User: The target is the bacterial endoribonuclease YbeY: MSVLVSNLQDEVAVDDDLAEFLSGVAEAVLKSEGYGEDAEVSLVLVDDIYIRSLNSEYRGIDSPTDVLSFAMLEGEALPGQEEELILGDVVVSVQTARRQADEYGHSFRRETAYLTAHGVLHLLGYDHQEEEGREKMRLKEEEILASLNISR
The starting minibinder is: KKKKINKKEIKKALKYLKDQYDEMREKIEEALEKNGNKKVKIIAALLDLIYKVALQGVEKGGVEGDEEEARKAVRRFNRRLERYKEMLQ

The predicted pose of the binder on its target:
Amino acid sequence: MSVLVSNLQDEVAVDDDLAEFLSGVAEAVLKSEGYGEDAEVSLVLVDDIYIRSLNSEYRGIDSPTDVLSFAMLEGEALPGQEEELILGDVVVSVQTARRQADEYGHSFRRETAYLTAHGVLHLLGYDHQEEEGREKMRLKEEEILASLNISR
Amino acid sequence: KKKKINKKEIKKALKYLKDQYDEMREKIEEALEKNGNKKVKIIAALLDLIYKVALQGVEKGGVEGDEEEARKAVRRFNRRLERYKEMLQ
Repeated sequence: MSVLVSNLQDEVAVDDDLAEFLSGVAEAVLKSEGYGEDAEVSLVLVDDIYIRSLNSEYRGIDSPTDVLSFAMLEGEALPGQEEELILGDVVVSVQTARRQADEYGHSFRRETAYLTAHGVLHLLGYDHQEEEGREKMRLKEEEILASLNISR
Repeated sequence: KKKKINKKEIKKALKYLKDQYDEMREKIEEALEKNGNKKVKIIAALLDLIYKVALQGVEKGGVEGDEEEARKAVRRFNRRLERYKEMLQ
């Protein structure tokens, strides 16, 4: 298993079906970017209070956000010492995802899938600060979601 | 017999995680007192995150009788811990 999903909150229901689905989304992103089964991503589902604390420390913004990515790709894995390449951690607020799903007219399932794909692409070095990078990310995200038949 | 071995390994894993967390927490507290810059504060928050994830993984391994799941949880924690130690230098 190259994707670990952990649920650290009780505000929004997260069952095993959703966790398995999101693992599949992250795996699809990794595969599309040429990563094999030896690459690992950790996806952590939290509430607004928790991600607000991380956002405050990480970006200096004292407010909730939908997703944060913490990459581990500084430096290369050493030959013969590694069993897995740990790419990093993606932290998603399921409370924010629920609100955004309602606001945008998406299902909760589709919104969490989108944020997961977005967060994994950030771990892999995609950047949406510039218009060219934003377009590349958006196209890749749409491609992944379409490949999984999400919200048909 | 296998249940005794599994319980022993889970207790060792939990104790190990707590000992490593406490040790790193002390280093973070010292760094915060000397120079509580943004990087040290981020590491403090990330340490708490990975510790909670590791505890959940080890406990899941204990409930399911899966020693390998518990070992994976500890290994994932250790790799992140080493990265954070490097960042504190």
Where do they meet?

Reply: The binder's second and third helices cover target strands bearing Leu4, Val44, Phe70 and acidic Glu40 and Asp89, beside a target helix bearing Tyr50, Glu57 and Tyr58. Every structure and effect here is computed rather than measured. Each mutant is compared with the template, the best design so far.

User: Does I42W+D48S+K52E+R76E push predicted affinity up or down?

Reply: Down. Trp42 adds the target's Phe70 to an existing Tyr58 contact, but Glu52 loosens against the target's Tyr50, and Glu76 sits near its Glu40. Charge repulsion may contribute.

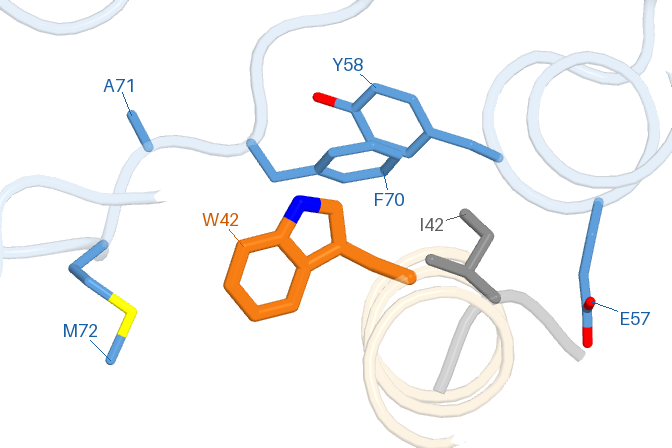
I42W near Tyr58 and Phe70, with old side chains gray, new ones orange and target residues blue. Here and below, any dashes link polar atoms that lie close in one sampled model; some don't hold up in repeat predictions, and the text doesn't count them.

User: In which direction does K38R+Q56N+R83L push predicted binding?

Reply: Nowhere much. Arg38 gains a hydrogen bond to the target's Tyr58 backbone, while Asn56 loses one to its Asn7 backbone, perhaps an even trade. Leu83 touches the target's Met72, as arginine does.

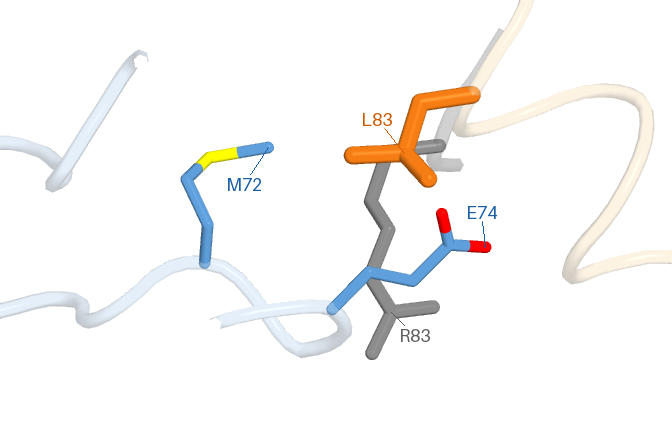
R83L beside the target's Met72 and Glu74.

User: Is L46K+R76F+R80Y+R83P predicted to impair binding?

Reply: Yes. Lys46 gains a hydrogen bond to the target's Ala71 backbone, but Tyr80 replaces salt bridges to its Glu40 and Asp89 with packing and a hydrogen bond. Pro83 only grazes the target's Met72 and may also distort the binder's third helix.

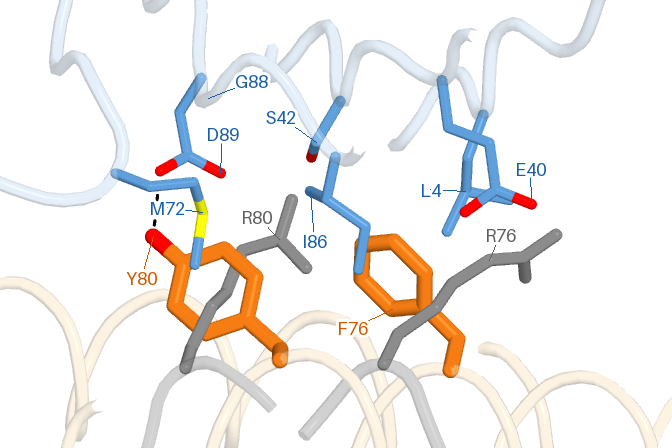
R80Y and R76F near the target's Leu4, Glu40 and Asp89.

User: I'm deciding whether to order L46Q+D48F+R75Y. Is it expected to bind better or worse than the template?

Reply: About the same. Gln46 retains contact with the target's Phe70, Phe48 settles against its Tyr50, and position 75 stays off the interface. The binder's Arg79 takes over the Glu40 salt bridge from Arg80.

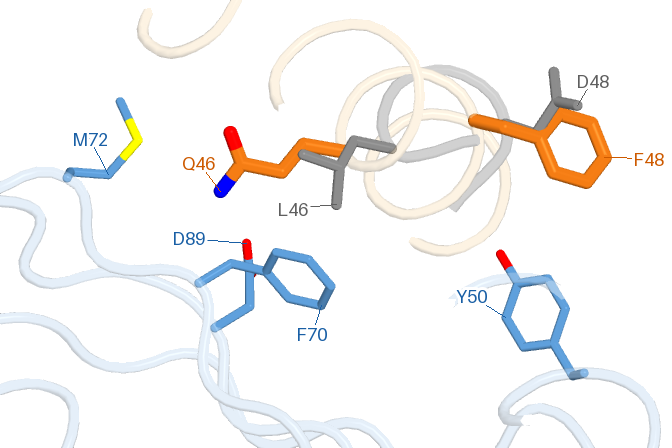
L46Q and D48F near the target's Phe70 and Tyr50.

User: Does D48V+R76N leave predicted binding unchanged?

Reply: No, it goes down. Position 48 still grazes the target's Tyr50 and position 76 still meets its Leu4, so the contacts don't explain the drop.

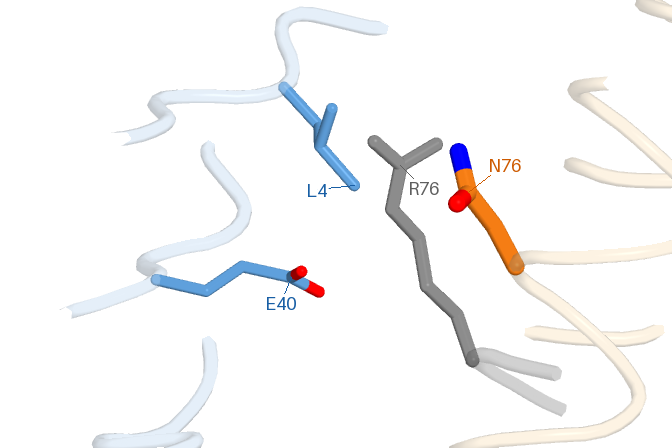
R76N beside the target's Leu4 and Glu40.

User: Up, down or flat: what is predicted for K38I+R79H?

Reply: Down. Position 38 remains marginal, while the shorter His79 keeps the target's Ile86 but loses Glu84, including a backbone hydrogen bond. Arginine's reach probably matters along this loop.

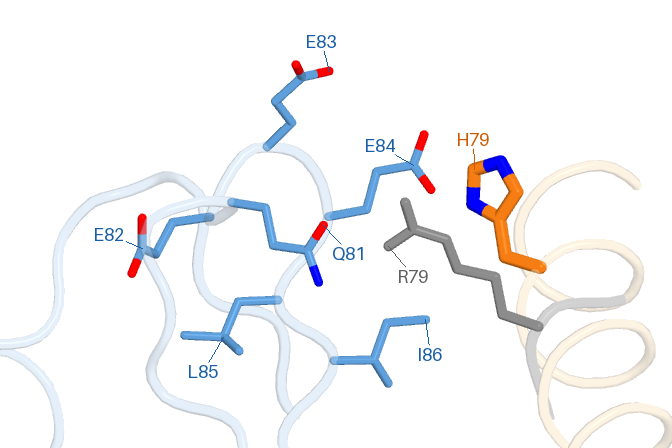
R79H beside the target's Glu84 and Ile86.

User: What's your view on whether K41H+R76V raises or lowers predicted affinity?

Reply: It lowers it, although His41 gains a hydrogen bond to the target's Glu57 and Val76 still meets its Leu4. Removing two basic residues near an acidic surface might be responsible.

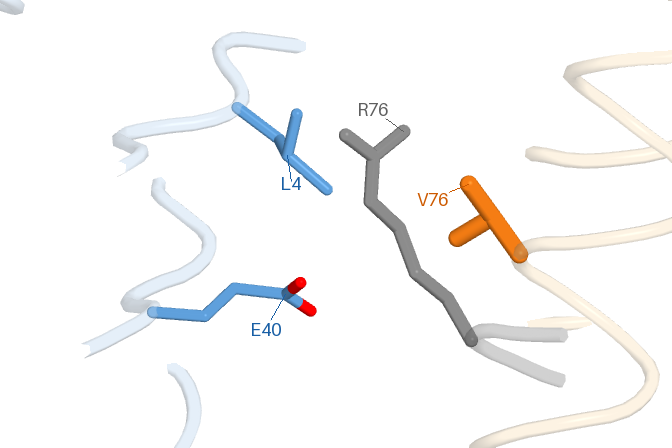
R76V beside the target's Leu4 and Glu40.

User: Which way does K15A+I42M+A45T move predicted binding?

Reply: Upward, and this mutant becomes the template. Flexible Met42 reaches the target's Phe70 as well as Tyr58. Where alanine meets only the target's Glu57, Thr45 adds Leu54, Tyr58 and Phe70. Ala15 lies away from the interface, so fuller packing on this hydrophobic patch is the likely reason.

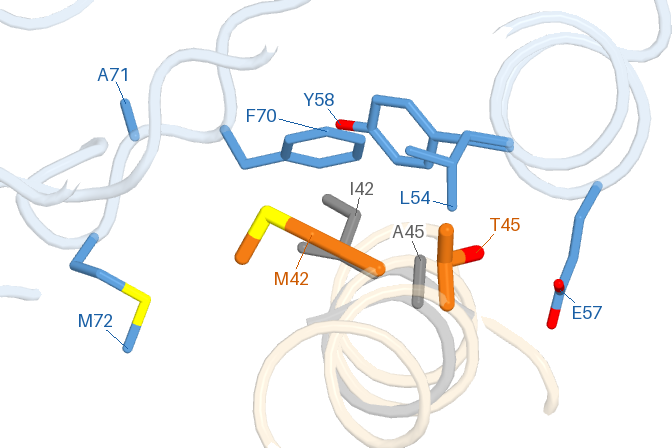
I42M and A45T near the target's Leu54, Tyr58 and Phe70, with the old binder laid onto the new pose.

User: Is L46V+R83L expected to impair binding?

Reply: No, predicted binding improves, giving a new template. Val46 keeps the target's Phe70 and gives up Asp89, which the binder's Leu49 now touches. Leu83 rests on the target's greasy Met72 and Ile86, whereas arginine only brushes Met72. R83L also appears in an earlier neutral mutant, so any benefit may depend on context.

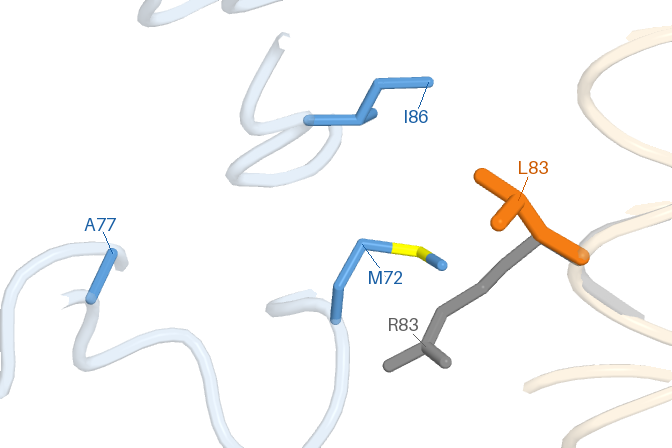
R83L beside the target's Met72 and Ile86.

User: If I order K38Q+K39R+I50Q+E82R, should I expect better or worse binding than the template's?

Reply: Better, and these swaps carry forward. Isoleucine hardly reaches the target's Asp89, but Gln50 hydrogen-bonds to both Asp89 and Ser42, plausibly satisfying a polar spot. Gln38 goes from lysine's glancing contact to packing on the target's Tyr58 and bonding to its backbone. Positions 39 and 82 make no lasting contact, and no single swap can be credited.

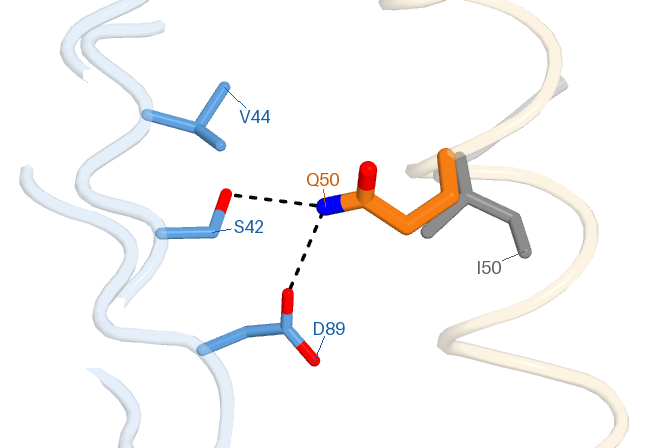
I50Q beside the target's Ser42 and Asp89.

User: Does predicted binding stay unchanged with T45L+K52L?

Reply: Yes, essentially. Leu45 keeps the target's Leu54 and trades Phe70 for Glu57 and Tyr58. Leu52 adds the target's Leu8 to Tyr50, but the binder's Leu49 loses Val91. Packing seems merely redistributed, and the template stays.

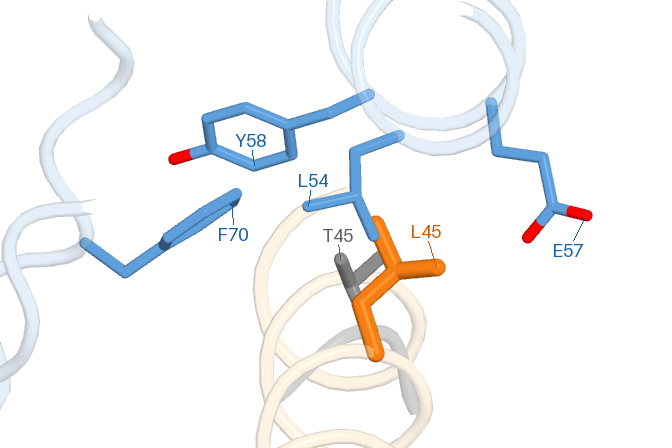
T45L among the target's Leu54, Glu57, Tyr58 and Phe70.

User: Is the prediction for K52G+V53M+R79A+R82Y up, down or flat?

Reply: Down. Gly52 abandons the target's Tyr50, and Ala79 forfeits salt bridges to its Glu40 and Glu84. Met53 exchanges the target's Leu8 for Leu4, and the binder's Gln50 loses its bond to Ser42. Tyr82 gains the target's Pro79, apparently too little to compensate.

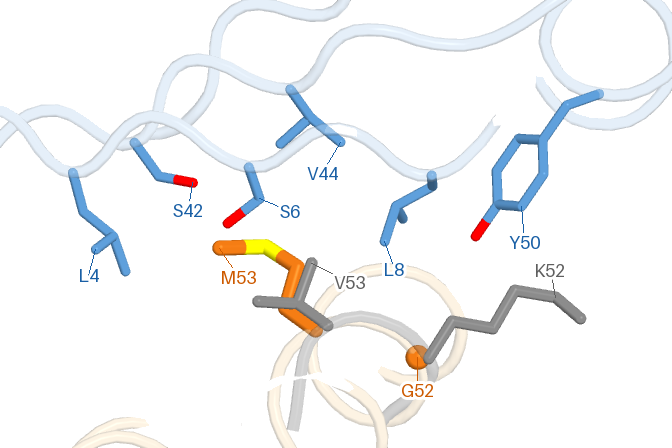
V53M and K52G near the target's Leu4, Leu8, Val44 and Tyr50.

User: Would you expect M42V+R79Y+R80H+L83F to push affinity up or down?

Reply: Far down, in the prediction. Tyr79 and His80 touch the target's Ile86, but the arginines' salt bridges to its Glu40, Glu84 and Asp89 vanish, probably a major cost. The shorter Val42 loses the target's Ala71 and Met72, and the binder's Gln38 lets go of Tyr58. Phe83 does add the target's Leu78.

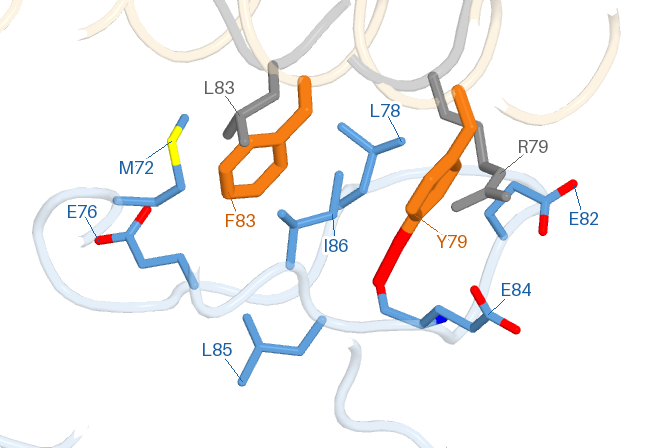
R79Y and L83F near the target's Met72, Glu84 and Ile86.

User: In which direction does A44S+L49V+R76S push predicted binding?

Reply: It stays about level. Ser44 gains a hydrogen bond to the target's Glu57. Val49 keeps the target's Val44 and Tyr50, exchanging Asp89 and Val91 for Leu54. Ser76 nearly leaves the target's Leu4, so Arg76 appears dispensable in this combination.

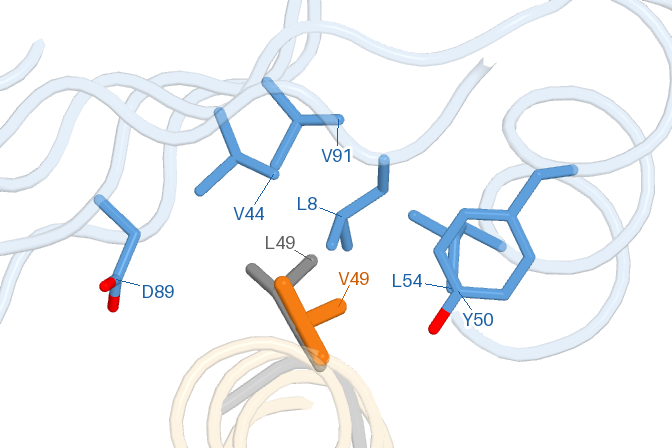
L49V among the target's Val44, Tyr50, Leu54 and Val91.

User: Is R39T+D48E+V53E+Q56M predicted to impair binding?

Reply: Yes, severely. Glu53 hydrogen-bonds to the target's Ser6 and Ser42 but surrenders valine's packing on Leu8 and Val44, and the binder's Gln50 loses Ser42. Met56 cannot keep glutamine's bond to the target's Asn7 backbone. Positions 39 and 48 are peripheral, so a charge placed on a hydrophobic patch is a likely contributor.

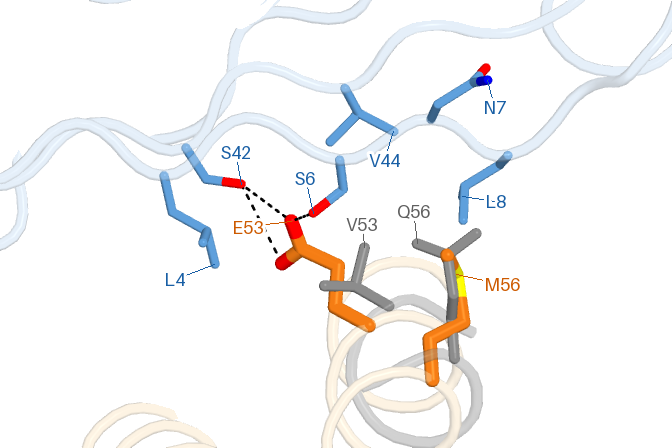
V53E and Q56M near the target's Ser6, Asn7, Leu8 and Val44.

User: Which design comes out best?

Reply: The template carrying K15A+K38Q+K39R+I42M+A45T+L46V+I50Q+E82R+R83L. It has a confidently modelled interface and is predicted to bind far better than the start.

Its sequence is: KKKKINKKEIKKALAYLKDQYDEMREKIEEALEKNGNQRVKMIATVLDLQYKVALQGVEKGGVEGDEEEARKAVRRFNRRLRLYKEMLQ

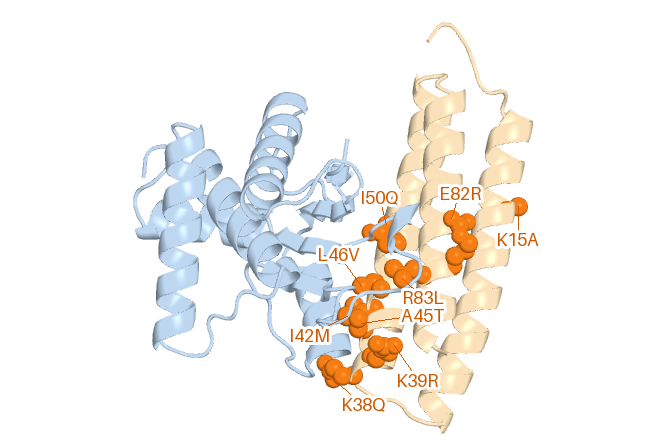
The whole final complex, with the target pale blue, the binder pale orange and side chains that differ from the start as orange spheres.

User: What does this target want from a binder?

Reply: The predictions favor broad hydrophobic packing with well-placed polar partners, though the swaps come in groups and individual roles are inferred. The binder's Met42, Thr45 and Val46 cover the target's Leu54, Tyr58, Phe70 and Met72. Modest aliphatic side chains at binder positions 49 and 53 suit the target's Val44, while Leu83 suits its Met72 and Ile86.

Glutamines at binder positions 38, 50 and 56 supply hydrogen bonds to the target's Tyr58 backbone, Ser42 and Asp89, and Asn7 backbone, respectively. Long, positive side chains at binder positions 79 and 80 pair with the target's Glu40, Glu84 and Asp89.

The predictions argue against replacing those two arginines, and against mutants with glutamate at 53 or 76, glycine at 52 or proline at 83. Extra contacts alone do not guarantee a gain.